Substitutions at the interface of a minibinder against a Fusibacter STAS/SEC14 protein

The target was a STAS/SEC14 domain-containing protein from Fusibacter. Its site consisted of helical surfaces and an adjoining loop, with hydrophobic side chains lying among charged ones.

Target sequence: MERFKWDEINGNKVLYQDFSNLKKDEISDLLNQSHRVIEREGTKGIYVITNINAISFDRNTTKVFEEVSAQNKSYVKASALYGVGTWQKVAIETVGKLTGREFSVFKTEEEAKNWLRTINL

Starting 86-residue minibinder: NEEKEMASKLLDAMVELQEFKESGADKGEDYLKFINKVESQAKKYLKKLQNDGSDEKMIKIVKKFLSLVKELKVKAEKSLYSKALL

Predicted structure:
């Protein structure tokens, strides 16, 4: 699982997910793997930081993202994504509203890590 | 549930606009018609959200959507105007 890495920041369990440079048909499979990785770990109240640089989406990948986001809701306290522009940010925030998930979107990995450090003070 | 249905329609609109862009169909009269349709629908949704006043997060999301759609609309109109002059 090179694309998934567990870590700890300020006593909180964090999952790093690398969705960068995926083709559309790879995104859905990796989203389902993300659910399995989170479910296998079983820890509640985790944080997620996801790289979505150079990602492309369509109706199917968006639907799978919404479904997996709902499936992971009971495990994930907050989730940050980075590497996209404003259009994707609006779409991601809308999915958050539909699924009851808190998503925050940043330009860079360091911004996402800084956000995580500040919400746990 | 009505609020979830309207948010789902907003997401569908975003996906369809992305599909226009990726297929190279993000120009011309059909594209502009679609932009005008989703802009009108989103404005109606925004007015409803503002009248209810309870969902500030969704109000912010819809305002961002409308700002982005306005940019797409300007570009689409400019393209059509340039063709009409030729």
């Amino acid at each position: 699982m090179e694309r998934f890495k567990w870590d700890e920041i300020n006593g909180n369990k964090v999952l790093y997910q690398d969705f960068s440079n995926l083709k559309k048909d790879e995104i859905s499979d990796l989203l389902n793997q993300s659910h399995r990785v989170i479910e296998r770990e079983g820890t509640k109240g985790i944080y997620v930081i996801t790289n979505i640089n150079a990602i492309s989406f369509d109706r199917n990948t968006t639907k799978v993202f919404e479904e997996v986001s709902a499936q992971n809701k009971s495990y994930v306290k907050a989730s940050a994504l980075y590497g996209v522009g404003t259009w994707q940010k609006v779409a991601i925030e809308t999915v958050g509203k539909l699924t009851g998930r808190e998503f925050s979107v940043f330009k860079t990995e360091e911004e996402a890590k800084n956000w995580l450090r500040t919400i746990n003070l | 549930n009505e609020e979830k249905e309207m948010a789902s329609k907003l997401l569908d609109a975003m996906v369809e606009l992305q599909e226009f862009k990726e297929s190279g169909a993000d120009k011309g009269e059909d594209y502009l018609k679609f932009i005008n349709k989703v802009e009108s629908q989103a404005k109606k949704y925004l007015k409803k959200l503002q009248n209810d006043g309870s969902d500030e997060k969704m109000i912010k999301i819809v305002k961002k959507f409308l700002s982005l759609v306005k940019e797409l609309k300007v570009k689409a109109e400019k393209s059509l105007y340039s063709k009409a002059l030729l």

All structures and outcomes here came from computational predictions of the interface, and none was measured.

At the start, the binder's first helix ran across the target from L98, past T94 and T62, to W87 and the loop at S56 and F57. Its third helix met the target between T86 and K97. Each variant was built on the running best and compared with it.

The first variant, E19K/D55L/L68P, was predicted to bind far worse than the start. Leucine at binder loop position 55 gave up the salt bridge to target K97, and K19 found no steady partner. Binder P68 still touched target T86 and W87, but proline lacks a backbone amide hydrogen and may have strained the third helix.

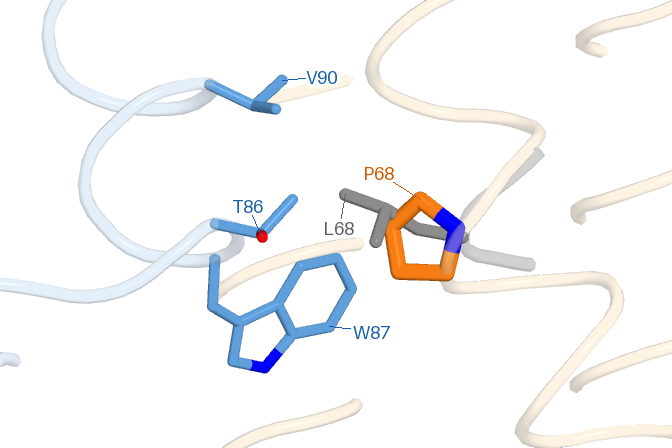
Binder L68P beside target T86, W87 and V90, with the old side chain gray, the new one orange and target residues blue. These views use one predicted model apiece and draw its polar contacts as dashes; the text counts only contacts that most of the models share.

S8M/M58Q/K64N underperformed the start by a wide margin in silico. Methionine at binder position 8 reached target L98, which serine had only grazed. On the third helix, however, Q58 let go of target K97, and N64 lost both the salt bridge to target E93 and the contact with V90. Those losses plausibly outweighed the gain.

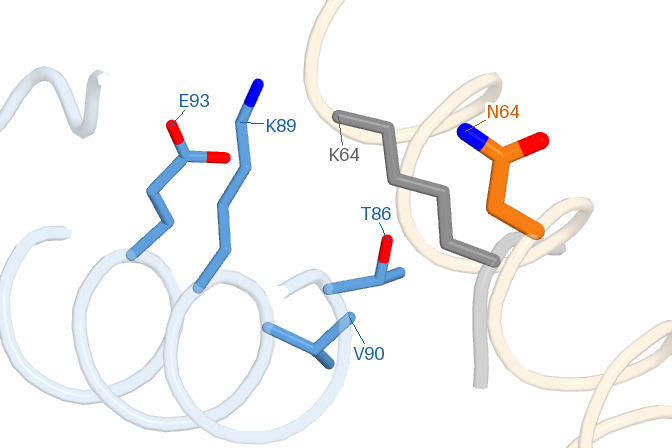
Binder K64N with target K89, V90 and E93.

With K4I/L11Q/F65Y/L72M, predicted binding was much worse. Binder L11 had rested against target T62, A91, T94 and V95, whereas glutamine kept only the threonines, perhaps because its amide suited the nonpolar neighbors poorly. Binder M72 slipped off target W87, although I4 gained target L98 and Y65 added target T86 and V90.

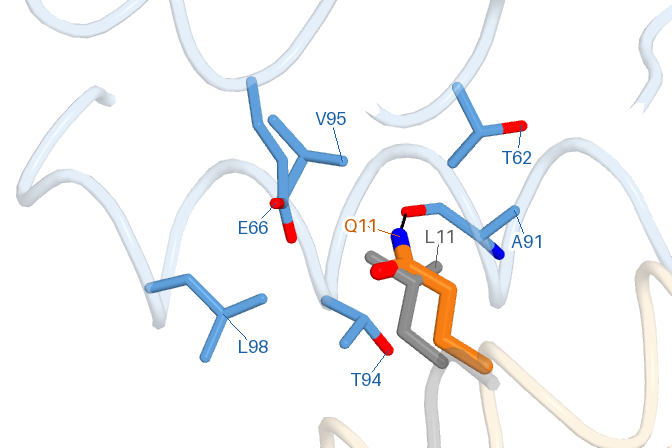
Binder L11Q among target T62, A91, T94 and V95.

A7L/E16D/F65N outperformed the start in silico and became the running best. Alanine at binder position 7 had reached only target L98, while leucine spanned T94, K97 and L98, probably covering that patch more fully. The shorter D16 kept the salt bridge to target R59. On the third helix, N65 traded an aromatic contact with target W87 for a hydrogen bond to T94. The substitutions arrived together, so none could be credited alone.

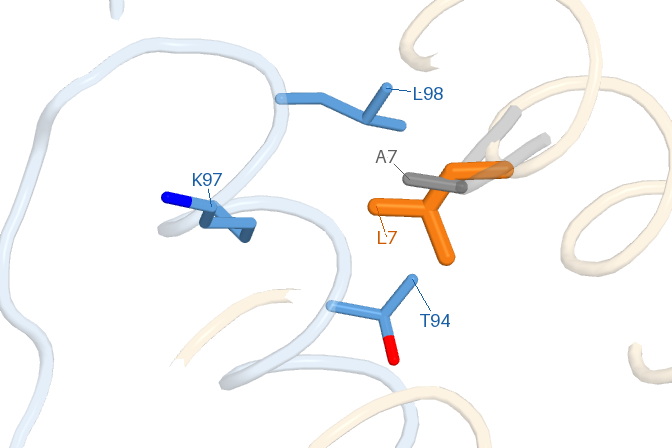
Binder A7L against target T94, K97 and L98.

Added to that design, S8R/D12M/Q18Y/E19D was predicted to bind better and was carried forward as the running best. Binder R8 kept target L98 and formed a salt bridge with E66. M12 surrendered a salt bridge to target R59 but lay along R59, T62 and K63, whose aliphatic portions can accommodate a flexible hydrophobic chain. Y18 stayed against target W87, without glutamine's hydrogen bond. Binder E19 had sat near the like charge of target D58, whereas D19 paired with target K24, a likely electrostatic benefit.

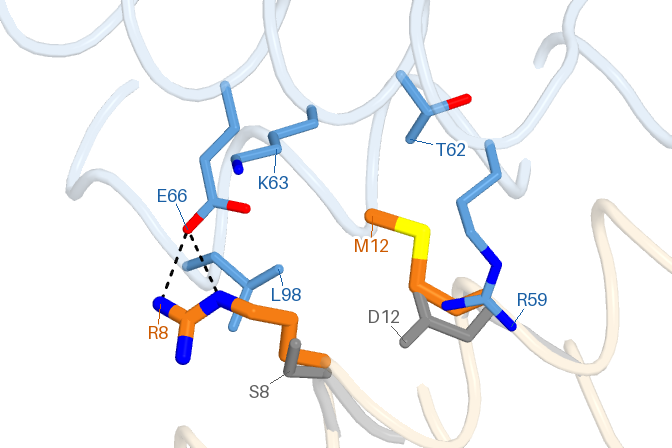
Binder D12M and S8R with target R59, T62, K63, E66 and L98.

L7F/M12F/D19N heavily underperformed the running best in silico. Despite their size, the binder's new rings covered less, with F7 losing target T94 and F12 losing target K63. Neutral N19 could not maintain the salt bridge to target K24 and only brushed the surface.

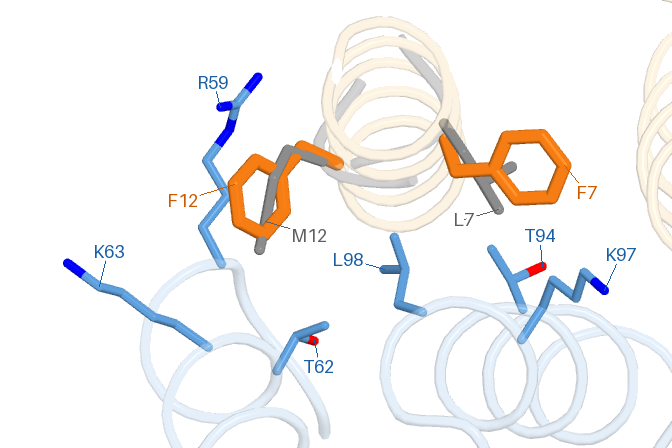
Binder M12F and L7F with target R59, T62, K63, T94, K97 and L98.

For L7Q/Y18M/I61L/L68F, the prediction was far worse binding. Binder Q7 no longer reached target K97, L61 dropped target T94, and F68 dropped target V90, while M18 remained on target W87. Thinner packing along this target helix was a possible cause.

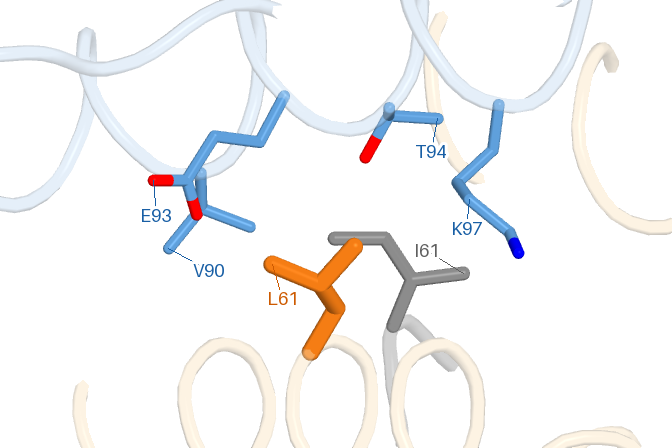
Binder I61L near target V90, E93, T94 and K97.

K4Y/M12W/V15F was also expected to bind much worse. Binder Y4 touched target L98 but lacked lysine's hydrogen bond to its backbone. W12 lost target T62, while F15 added target A91. Farther away, hydrogen bonds from binder E22 to target S56 and from binder N65 to target T94 disappeared, suggesting that the added bulk shifted how the binder sat.

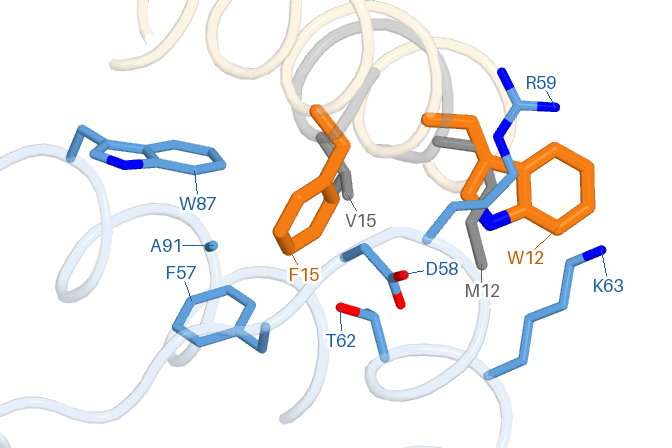
Binder V15F and M12W with target F57, R59, T62, W87 and A91.

The variant L7W/Y18W/D19E/K57R underperformed sharply in silico. Binder W7 kept leucine's partners, W18 extended to target F57 and Q88, and R57 stayed peripheral. Lengthening the acid at binder position 19 broke its pairing with target K24 and returned it to the vicinity of target D58, where repulsion may have contributed.

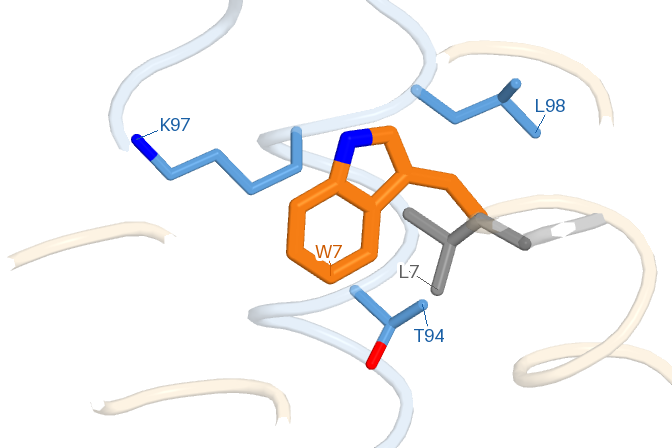
Binder L7W over target T94, K97 and L98.

Predicted binding was worse for V15A/E22F/M58D/K64R. Binder V15 had touched target F57, D58, T62 and W87, but alanine here retained only W87. F22 replaced a hydrogen bond to target S56 with simple packing. Binder D58 made a salt bridge to target K97 and R64 preserved the one to target E93, yet binder L7 came away from target T94 and K97.

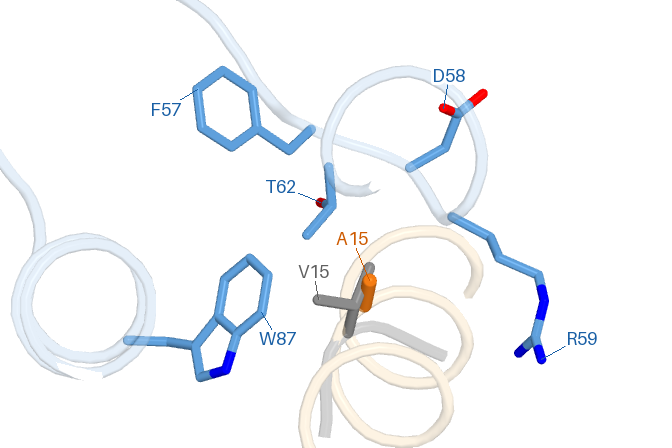
Binder V15A with target F57, D58, T62 and W87.

D16W/Y18L/M58Q underperformed the running best in silico. Each binder position kept its target neighbor, with W16 on R59, L18 on W87 and Q58 on K97. The chemistry had changed, though, and losing the charge pair at 16, the aromatic ring at 18 or the nonpolar chain at 58 could each have mattered.

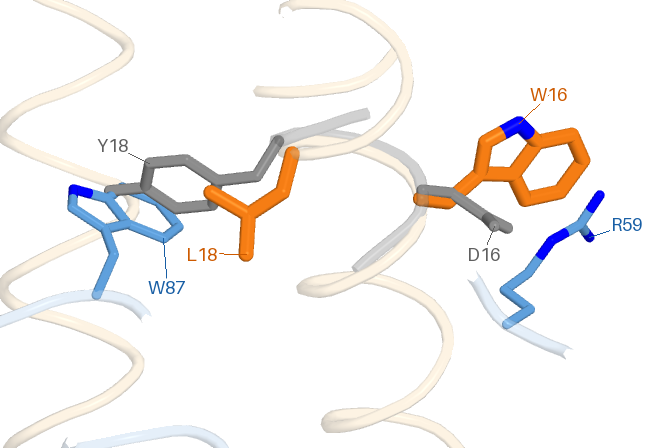
Binder D16W and Y18L beside target R59 and W87.

K4Q/M12F/E22Q/I61V came out about level in silico and was not carried forward. This time binder F12 retained target R59, T62 and K63, which suggested that phenylalanine alone did not explain the earlier L7F/M12F/D19N result. Q22 still hydrogen bonded to target S56, an interaction that needs no charge. Q4 largely released target L98 and V61 left target E93, with no evident net cost.

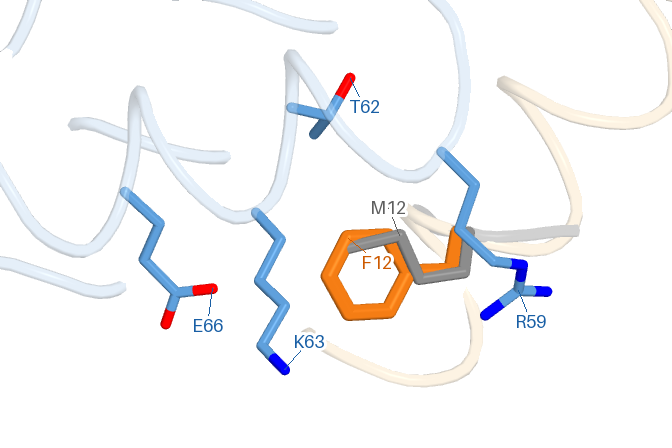
Binder M12F along target R59, T62 and K63.

M12K/K64P/N65V was predicted to bind far worse. Binder K12 brought a positive charge up to target R59 and lost T62 and K63. On the third helix, P64 removed the salt bridge to target E93 and probably disturbed the backbone. V65 touched target V90 but had no polar side chain for the hydrogen bond to T94.

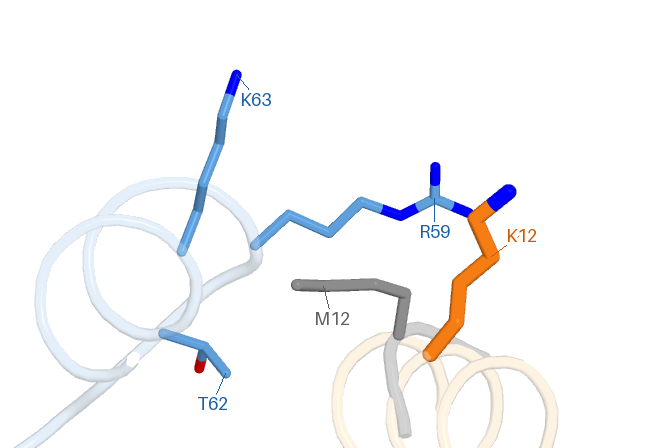
Binder M12K with target R59, T62 and K63.

K4I/L11A/V15A left predicted binding essentially unchanged, and the running best stayed in place. Binder I4 packed against target L98 without the backbone hydrogen bond, A11 scarcely reached the target, and A15 kept only target F57 and D58. The contacts did not readily explain this tolerance, although binder M14 and L17 settling onto target W87 may have compensated.

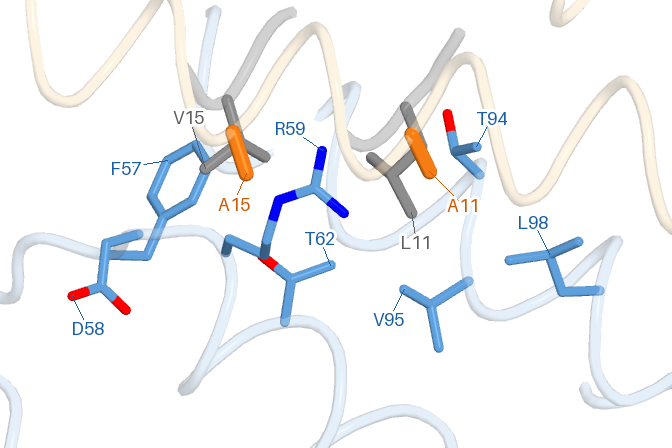
Binder V15A and L11A facing target F57, D58, T62, T94 and L98.

In silico, M12K/Y18I/L68F underperformed. Lysine at binder position 12 again held only target R59, giving up T62 and K63. I18 and F68 both touched target W87, but binder positions 64 and 68 no longer covered target V90. The repeated pattern suggested that lysine was a poor match for the basic patch opposite position 12.

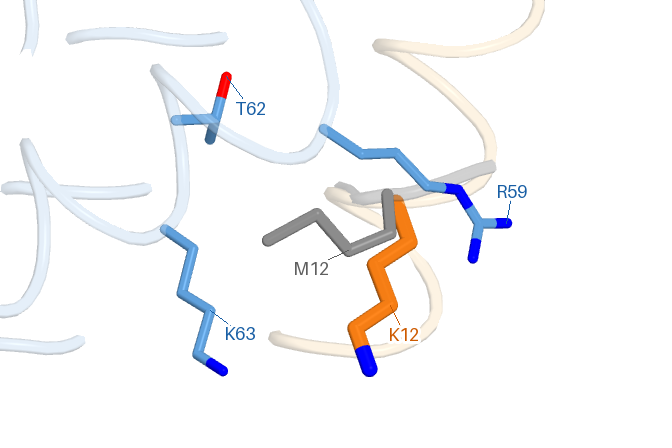
Binder M12K opposite target R59, T62 and K63.

Much worse binding was predicted for R8K/L11I/M12D/V15I. Binder K8 kept its positive charge but not the salt bridge to target E66. D12 paired with target R59 while losing T62 and K63. I11 moved off target T62 and A91 toward V95, and I15 left target F57 and W87. Binder D19 also parted from target K24, so the first helix may have been displaced.

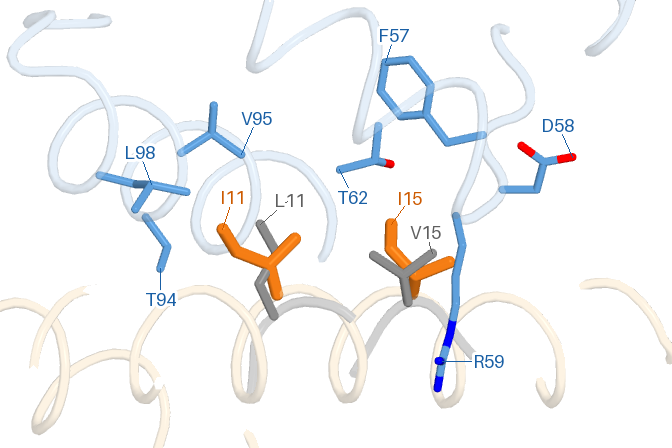
Binder V15I and L11I with target F57, D58, R59, T62, T94 and V95.

L7A/V15I/I61Y underperformed by a large margin in silico. Back at alanine, binder position 7 hardly met target T94 and L98. I15 again exchanged target F57 and W87 for R59, and Y61 kept target E93 but not T94. Reduced coverage around target T94 was one plausible contributor.

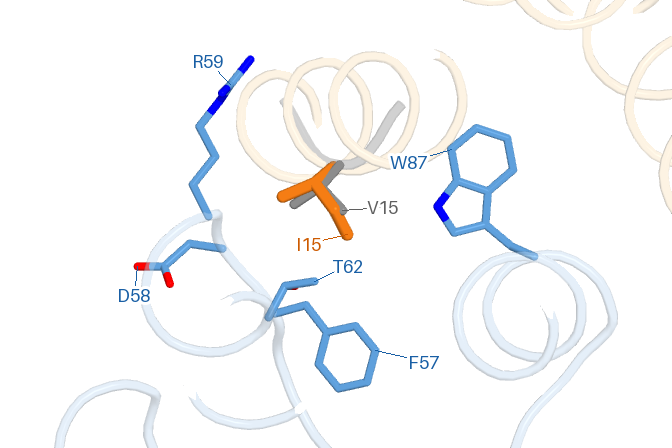
Binder V15I among target F57, D58, R59, T62 and W87.

K4S/L7F/D16E was expected to bind far worse than the running best. Binder S4 lost the hydrogen bond to the backbone of target L98, although F7 retained leucine's partners. E16 had no stable contact, and binder D19 separated from target K24. Glutamate at 16 had paired with target R59 in the starting design, so its failure here probably depended on its surroundings.

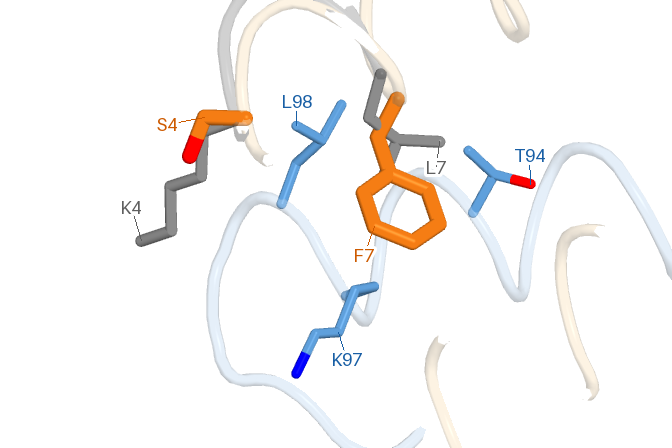
Binder L7F and K4S beside target T94, K97 and L98.

With L11V/V15L/N65Q, predicted binding was worse. Binder V11 lost target T62, and L15 kept target T62 and W87 but left the loop residues F57 and D58. Q65 preserved the hydrogen bond to target T94, which pointed tentatively to the reshaped first-helix side chains, though binder I61 also lost target E93.

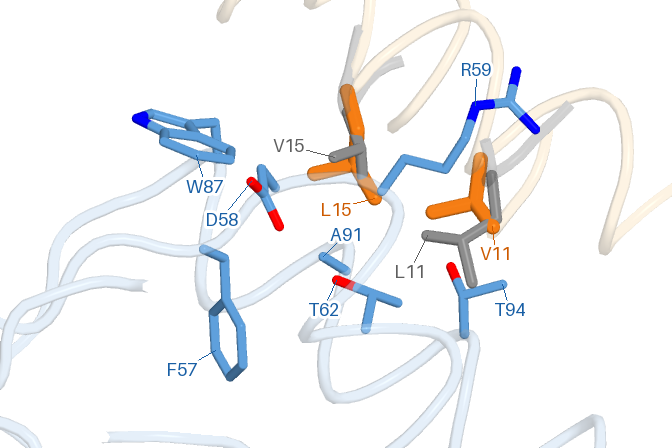
Binder V15L and L11V with target F57, D58, T62, W87, A91 and T94.

The best design overall combined A7L/E16D/F65N with S8R/D12M/Q18Y/E19D. It was predicted to bind far better than the start, and its interface was modelled with confidence.

Final sequence: NEEKEMLRKLLMAMVDLYDFKESGADKGEDYLKFINKVESQAKKYLKKLQNDGSDEKMIKIVKKNLSLVKELKVKAEKSLYSKALL

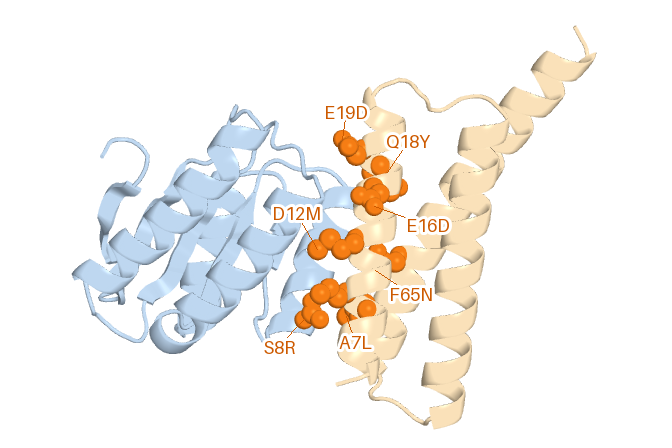
The final complex, with the target pale blue, the binder pale orange and side chains that differ from the start as orange spheres.

For this target, the predictions favored a first helix with medium-sized hydrophobic side chains along its face. Binder L7 covered target T94, K97 and L98, and every variant that replaced it fared far worse, though always alongside other substitutions. Binder position 12 did best spanning target R59, T62 and K63, as methionine did and phenylalanine sometimes could. Binder L11 and V15 filled the middle, where paired alanines were tolerated once, and Y18 lay against target W87.

Around that face, the favored design matched charges, pairing binder R8, D16, D19, D55 and K64 with target E66, R59, K24, K97 and E93, respectively. Binder K4, E22 and N65 supplied hydrogen bonds to target L98, S56 and T94, with positions 4 and 22 appearing more forgiving. Binder M58, I61 and L68 added packing from the third helix.

Since substitutions were always tested in groups, the things to avoid remained inferences. The predictions disfavored proline in the binder's third helix, lysine at 12, anything larger than valine at 15, aromatic rings at 7, and replacements for D19 that gave up its pairing with target K24.